Substitutions in a minibinder against ATP synthase subunit delta

The starting design is a 63-residue, three-helix minibinder that rests mainly its second and third helices against ATP synthase subunit delta from Alphaproteobacteria. All structures and effects described here are computed, and none has been measured at the bench.

The target sequence, possibly one domain of the protein: MLSNKSSHKIETAKRYAKALLLSCNNSSDVQKAKKDFDDFIKTFNKLEELKFFFQTPLINPIKKKKILIEILNKIKLCEIFSNFLITLANNGKLFLLKNIFIEFNNLLDEKNGVLEVSITTIDSIEKTTQKRIQSSLEKTLNCKIKLKEIIDTSIIGGIILKVNSIMIDNSIKNKLQDYNFNERLN

The starting binder: DSDDDDFMNSEEFKEMRREFREFKEELRKKKDNGDDDDDIDKLLASFAEFLLYLLENVFNKLR

Modelled complex:
Amino acid sequence: MLSNKSSHKIETAKRYAKALLLSCNNSSDVQKAKKDFDDFIKTFNKLEELKFFFQTPLINPIKKKKILIEILNKIKLCEIFSNFLITLANNGKLFLLKNIFIEFNNLLDEKNGVLEVSITTIDSIEKTTQKRIQSSLEKTLNCKIKLKEIIDTSIIGGIILKVNSIMIDNSIKNKLQDYNFNERLN
Amino acid sequence: DSDDDDFMNSEEFKEMRREFREFKEELRKKKDNGDDDDDIDKLLASFAEFLLYLLENVFNKLR
């Protein structure tokens, strides 16, 4: 459940995420920007000093932009992501960085046709078995799959597969059953 | 990954975090007091150098 202020931040973050994606001219640009964004967010999560820099109102936007440019001159980021960070600084939106990251990855998942598949079991599934299920689903559905594991001790047994909110036809269901998946498909 | 954990657990890094807390207090005081921009600029220049050091030790090592 989101408050009105959180909903406004998410909508603004979506607009900036779209702008970043549109700045990319080809898939190579997208991969470079995604890699740099991923690495920067990993660092952002580890360094409270960097979080403070992005989020604080105590540093005025002009001085914050100046510091950001010094940082960008010393660390190696692709031009698209560097310019994007400068744009955020110009608009006073550096505090939205994590929200934008989430929305950018959501856009990439949508563009690449990534399906989220929930797999419900009584017990945790071994990692090797998860990889086999993921590979089989990707082959069967001809798209990339994001597996989400849900453990529900109340089911009688077996495995329940749920593909987003859309029901997959019987031919997909029959192929999934060849791998001893649960008989019910929701 | 393990190299990042070693840096983040080092006594040098822990001391730098204590200094960062002092920096935040000093920055707040200077803003509250309406201090001269030159004093604020000196603090921020030191902070920028600190951020660069941290990024070199964490961000650059991810690559």

On binder helix 2, Phe20, Phe23 and Leu27 gather around target Phe52. Helix 3 lays Leu44, Phe47, Leu51 and Phe59 along a hydrophobic surface that includes target Phe53, Ile59, Ile71 and Ile75. Salt bridges join binder Arg17 to target Glu49, binder Asp37 and Asp41 to target Lys63, and binder Arg63 to target Asp36 and Asp39. Every substitution is in the binder, and each candidate is made from and compared with the best design so far, called the reference.

1. Met8Val + Phe59Leu + Leu62Phe. Met8 touches target Leu47, Phe59 sits among target Asp39, Phe40, Thr43, Ile75 and Leu77, and Leu62 lies against target Asp39 and Lys42. The combination is predicted to make the binder less potent at binding the target. Val8 has no steady partner, Leu59 keeps only target Asp39 and Ile75, and Phe62 moves to target Lys74 and Ile75. Binder Arg63 also loses its salt bridges. An underfilled pocket at position 59 is a plausible cause, though the three effects cannot be separated.

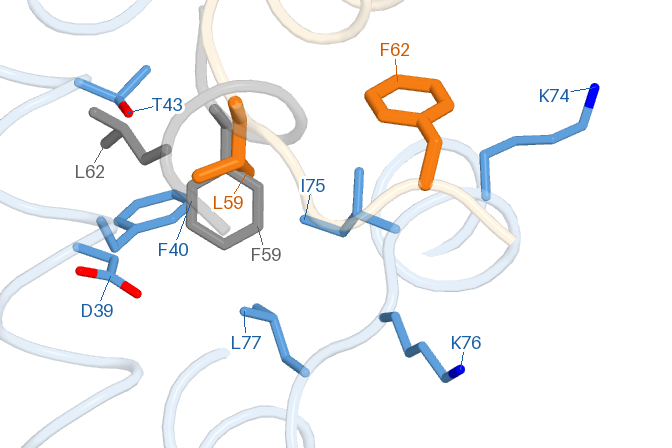
Phe59Leu and Leu62Phe near target Asp39, Phe40, Lys74 and Ile75, with old side chains in gray, new ones in orange and target residues in blue. In every panel, a dashed line is a polar contact in that particular model; some don't hold up in repeat predictions, and the text doesn't count them.

2. Leu27Tyr + Leu54Ile. Leu27 contacts target Phe52, Leu58 and Ile59, while Leu54 rests on target Glu49. The calculations indicate that this pair disfavors complex formation. Tyr27 hydrogen-bonds to the backbone of target Leu58 but leaves Phe52, and Ile54 adds target Leu47. The bridge from binder Asp37 to target Lys63 disappears while other contacts form, so no single cause stands out.

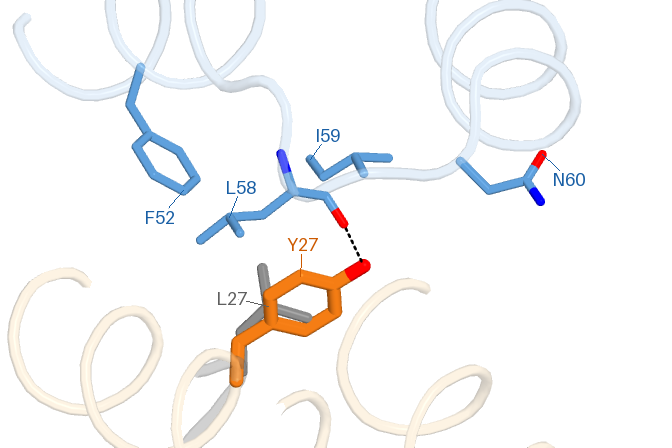
Leu27Tyr beside target Phe52, Leu58, Ile59 and Asn60.

3. Asp4Val + Leu55Thr. Asp4 forms a salt bridge with target Lys46, and Leu55 leans on target Ile71. Against the reference, the predicted outcome is a gain in binding, and both substitutions are carried forward. Val4 now lies against target Lys46, while Thr55 only grazes target Thr43, Leu47, Leu50, Ile71 and Ile75. These local contacts do not readily explain the gain. The smaller threonine may let the helices settle differently, since binder Arg21 now pairs with target Glu48 and binder Leu52 reaches target Glu70, but neither substitution is tested alone.

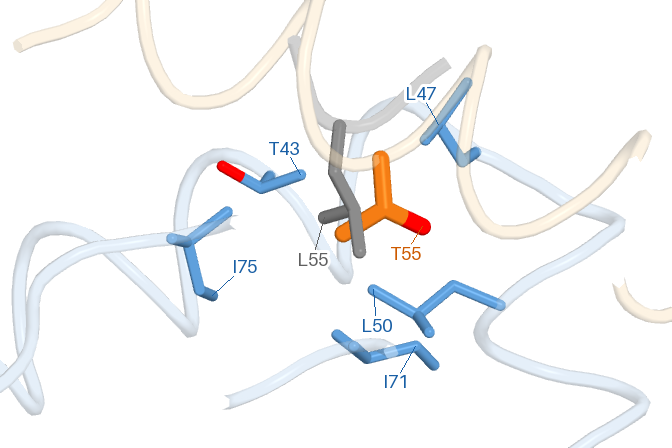
Leu55Thr among target Thr43, Leu47, Leu50, Ile71 and Ile75.

4. Asn33Asp + Leu52Val. Asn33 makes no lasting contact, and Leu52 meets target Glu70, Ile71 and Lys74. If the binder acquires this pair, the complex is expected to be about as stable as before, so the reference stands. Asp33 stays off the interface and Val52 keeps the same partners, suggesting that a shorter aliphatic side chain is enough here.

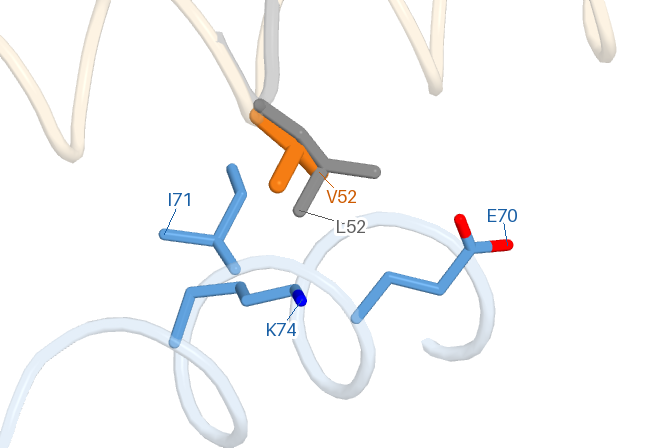
Leu52Val facing target Glu70, Ile71 and Lys74.

5. Arg17Lys + Phe23Leu + Lys31Trp. Arg17 lies along target Glu48 and pairs with Glu49, Phe23 touches target Phe52, and Lys31 touches target Leu58. Next to the reference, this candidate is predicted to bind worse. Lys17 keeps the salt bridge but leaves target Glu48, Leu23 loses target Phe52, and Trp31 stays on target Leu58. Binder Phe20 and Arg21 also let go of target Glu48. Thinner packing there and the missing aromatic contact may both contribute.

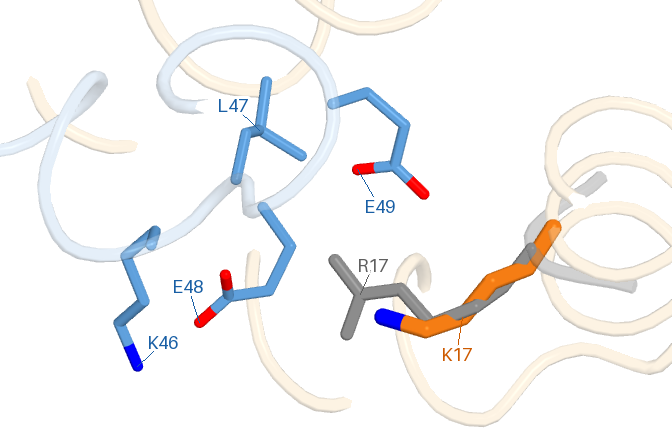
Arg17Lys with target Lys46, Leu47, Glu48 and Glu49.

6. Leu44Tyr + Phe50Arg. Leu44 sits against target Ile59 and Lys63, and Phe50 against target Glu49. The computed verdict is roughly neutral for binding, and the pair is not kept. Tyr44 retains its neighbors and adds hydrogen bonds to the backbone of target Leu58 and Asn60, while Arg50 finds no steady partner. The effects may cancel, or both may be small, since a new hydrogen bond often just replaces one to water.

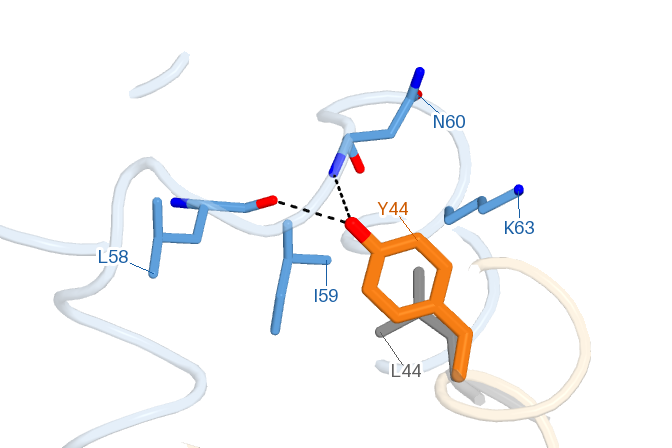
Leu44Tyr next to target Leu58, Ile59, Asn60 and Lys63.

7. Asp37Arg + Ala48Gly + Leu54Arg. Asp37 pairs with target Lys63, Ala48 touches target Ile67, and Leu54 contacts target Leu47 and Glu49. In the model, these substitutions render the binder far less potent at binding. Arg54 gains a salt bridge to target Glu49, but Arg37 has no partner and Gly48 hardly reaches target Ile67. Reversing a charge near a target lysine and placing flexible glycine within a helix are both likely costs.

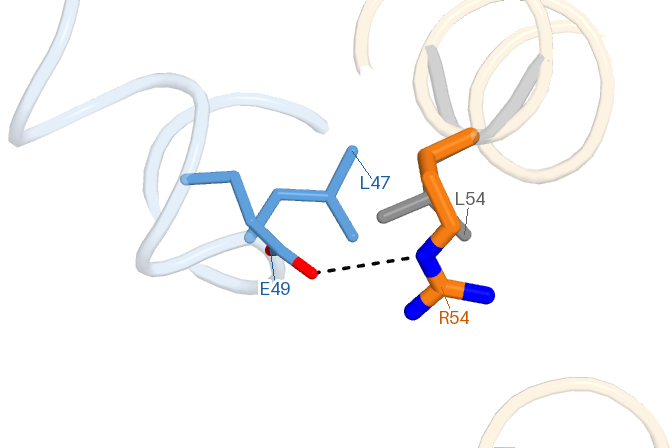
Leu54Arg alongside target Leu47 and Glu49.

8. Ser2Ala + Leu62Gln. Ser2 has no regular partner, and Leu62 touches target Lys42. The calculations show the pair to be about neutral toward complex formation, leaving the reference unchanged. Ala2 remains free. Gln62 keeps target Lys42 and hydrogen-bonds to target Thr43, Lys46 and the Asp39 backbone. Those bonds may only repay the cost of stripping water from the polar groups.

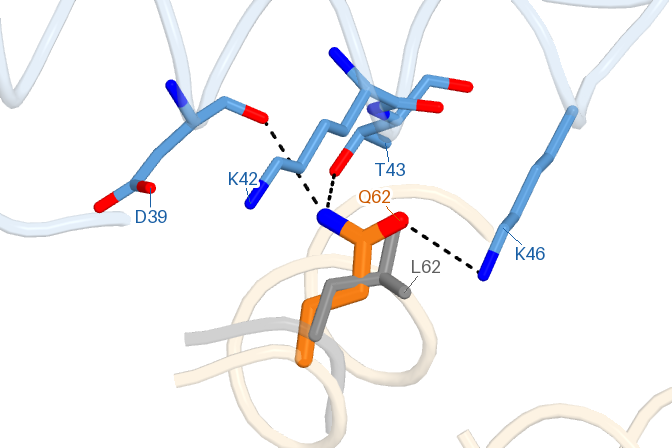
Leu62Gln near target Asp39, Lys42, Thr43 and Lys46.

9. Arg28Phe + Val58Tyr + Phe59Trp. Arg28 skims target Leu58, Val58 rests on target Thr43 and Leu47, and Phe59 occupies the pocket lined by target Phe40, Thr43, Ile75 and Leu77. The predicted result relative to the reference is a large loss in binding. Phe28 remains marginal, Tyr58 adds target Lys46, and Trp59 loses target Thr43. Two enlarged neighbors may crowd this end of helix 3, though the modest contact changes hardly account for so large a drop.

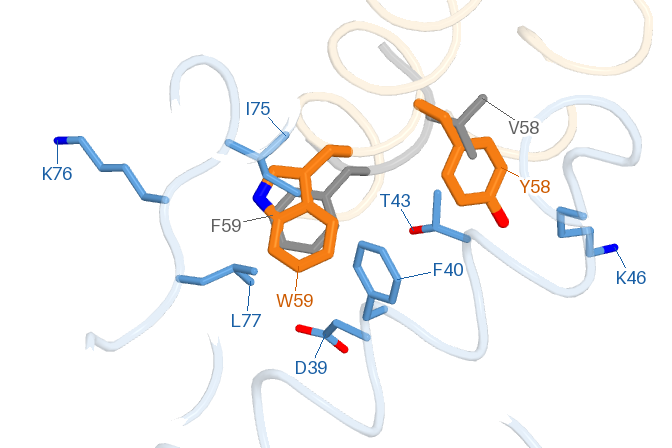
Val58Tyr and Phe59Trp with target Phe40, Thr43, Lys46, Ile75 and Leu77.

10. Phe20Leu + Phe50Leu. Phe20 spans target Glu48, Glu49 and Phe52, and Phe50 also touches target Glu49. With both substitutions, the complex is expected to be far less stable. Leu20 keeps only target Glu49, Leu50 loses contact, and binder Leu27 slips off target Phe52. Position 50 also loses its contact in candidate 6 with no net penalty, so the missing ring at position 20 is the likelier cause.

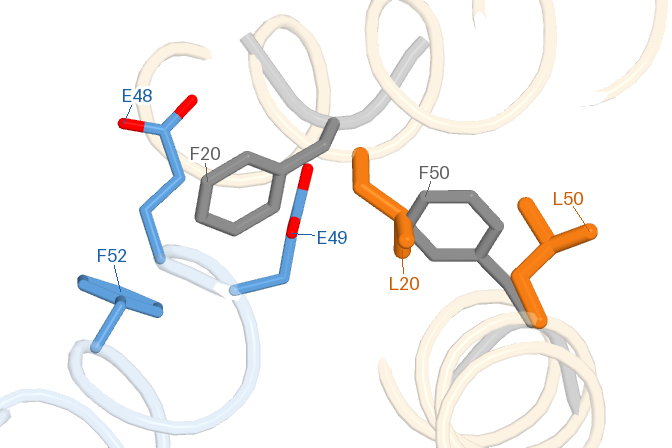
Phe20Leu and Phe50Leu opposite target Glu48, Glu49 and Phe52.

11. Lys31Gly + Ala48Ile. Lys31 lies on target Leu58, and Ala48 on target Ile67. Compared with the reference, the modelled candidate binds worse. Gly31 gives up its contact, Ile48 gains no new partner, and binder Leu44 parts from target Lys63. Glycine may weaken helix 2 as well as removing packing, and isoleucine may be too bulky for its site.

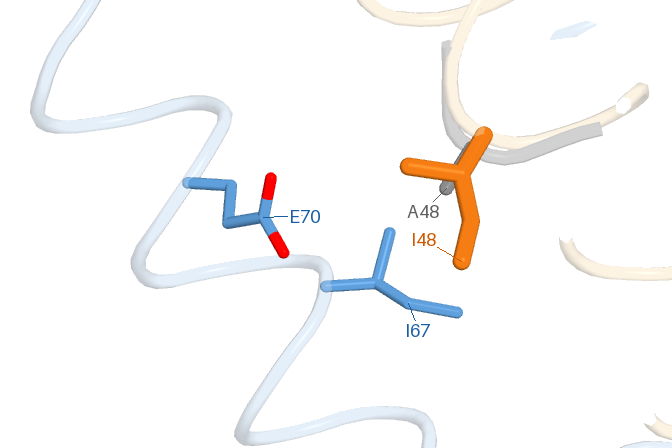
Ala48Ile beside target Ile67 and Glu70.

12. Asp5Glu + Arg21Tyr + Lys31Leu. In the reference, Asp5 pairs with target Lys46, Arg21 pairs with target Glu48, and Lys31 touches target Leu58. The computed verdict is stabilizing for binding, and this candidate becomes the reference. Glu5 preserves its salt bridge, Tyr21 hydrogen-bonds to target Glu48, and Leu31 covers target Leu58. Leucine plausibly suits that nonpolar partner better than lysine does, but the credit belongs to the set.

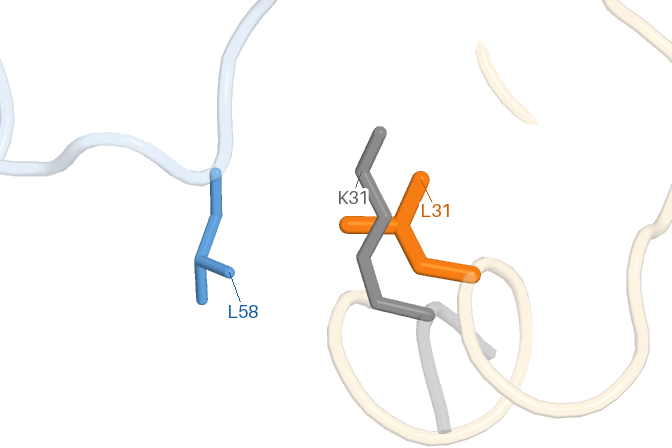
Lys31Leu with target Leu58.

13. Ile40Pro + Lys42Arg + Leu62Gln. Ile40 brushes target Lys63, the binder's Lys42 has no steady contact, and Leu62 touches the target's Lys42. Together the substitutions are predicted to leave the binder less potent at binding. Gln62 makes the same hydrogen bonds as in candidate 8, while Pro40 and Arg42 have no lasting partners, and binder Asp37 loses target Lys63. Proline is the main suspect, because it lacks the backbone NH used in helical hydrogen bonding and could distort helix 3.

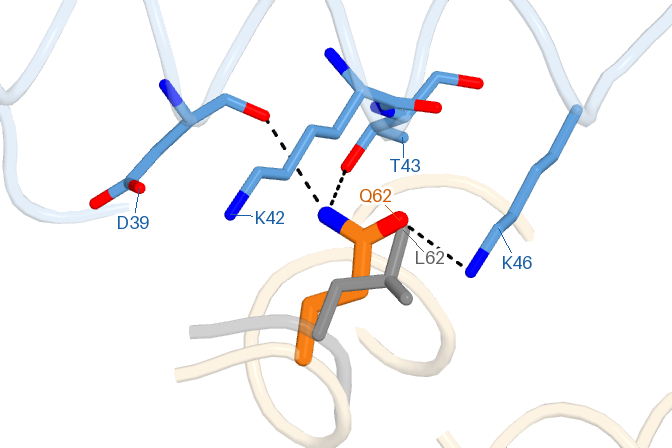
Leu62Gln amid target Asp39, Lys42, Thr43 and Lys46.

14. Leu52Val + Leu62Gln. Leu52 contacts target Glu70, Ile71 and Lys74, and Leu62 contacts target Lys42. By calculation, the pair has little effect on complex formation, and it is not adopted. Val52 holds the same neighbors, while Gln62 lies against target Lys42 and Lys46 without its earlier hydrogen bonds. Together with candidates 4 and 8, this suggests that both positions have some latitude.

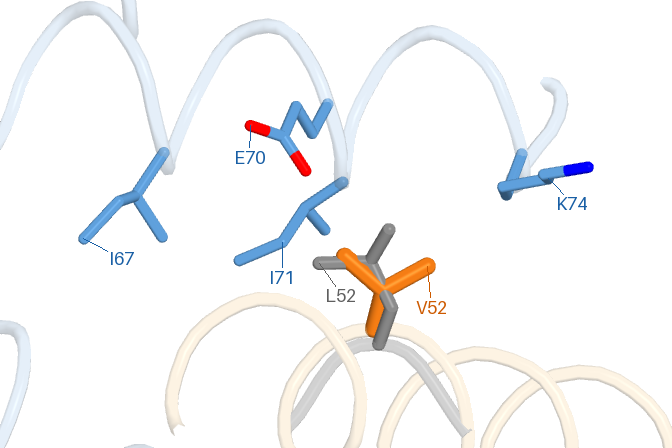
Leu52Val near target Ile67, Glu70, Ile71 and Lys74.

15. Arg28Lys + Asp37Asn + Leu51Ser. Arg28 just reaches target Leu58, Asp37 pairs with target Lys63, and Leu51 nestles among target Glu49, Leu50, Phe53 and Ile71. Set against the reference, the predicted binding outcome is a loss. Lys28 and Asn37 have no steady contacts, and Ser51 merely grazes target Glu49. A small polar residue probably leaves the hydrophobic center underpacked, and the lost salt bridge may add to the cost.

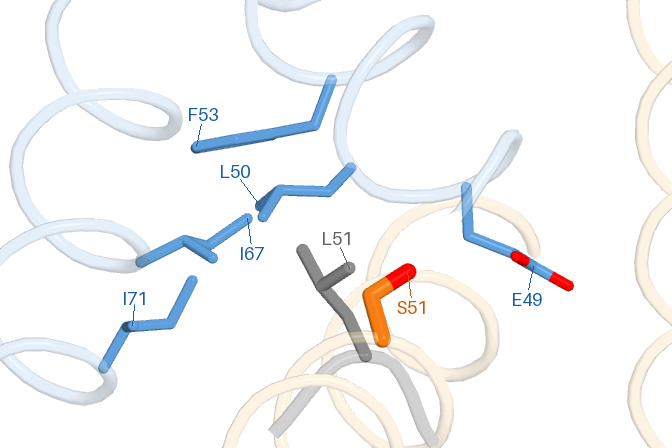
Leu51Ser among target Glu49, Leu50, Phe53, Ile67 and Ile71.

16. Asn9Ser + Leu27Tyr + Leu54Ile. Asn9 is off the interface, Leu27 now touches only target Leu58, and Leu54 meets target Leu47 and Glu49. Given these substitutions, the complex is expected to be about as stable as before, and the reference is retained. Ser9 stays free, Ile54 keeps the same partners, and Tyr27 adds target Ile59 and a hydrogen bond to the Leu58 backbone. Binder Asp37 again loses its salt bridge. The contrast with candidate 2 may arise because Leu27 no longer has a contact with target Phe52 to lose, although Asn9Ser and the changed background could also matter.

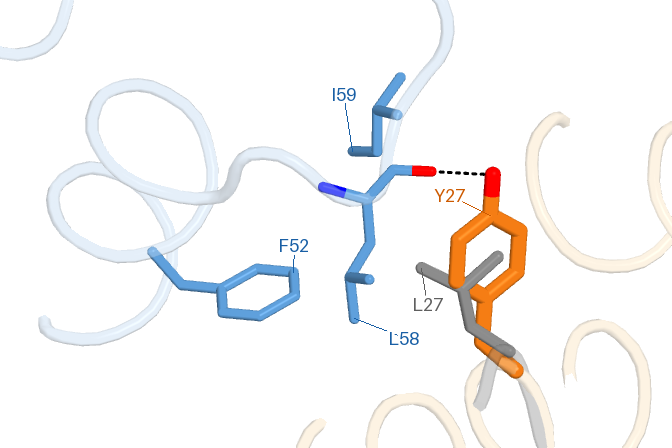
Leu27Tyr facing target Phe52, Leu58 and Ile59.

The best design overall is candidate 12, which carries Asp4Val + Asp5Glu + Arg21Tyr + Lys31Leu + Leu55Thr. It is predicted to bind far better than the start, and its interface is modelled with confidence.

Its sequence: DSDVEDFMNSEEFKEMRREFYEFKEELRKKLDNGDDDDDIDKLLASFAEFLLYLTENVFNKLR

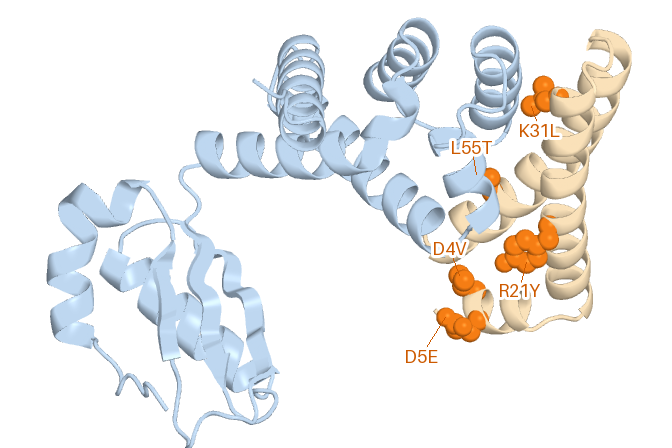
The whole final complex, with the target in pale blue, the binder in pale orange and the side chains that differ from the start as orange spheres.

For this target, the predictions favor a closely fitted hydrophobic core: phenylalanines at binder positions 20 and 23 against target Phe52, leucine at 51 against target Phe53 and Ile71, and phenylalanine at 59 against target Phe40, Ile75 and Leu77. Around it they favor complementary charges, with binder Arg17 facing target Glu48 and Glu49, binder Glu5 facing target Lys46, and binder Asp37 and Asp41 facing target Lys63. The predicted gains come from binder Val4 with Thr55, and from Glu5 with Tyr21 and Leu31. Binder position 52 tolerates valine and position 62 glutamine, though extra hydrogen bonds do not reliably help.

Because the substitutions come in groups, advice on any one position is an inference. With that caveat, the predictions disfavor designs that shrink the core side chains, enlarge binder positions 58 and 59 together, replace binder Ala48 with glycine or isoleucine, remove the negative charge at position 37, or put glycine or proline into the contacting helices.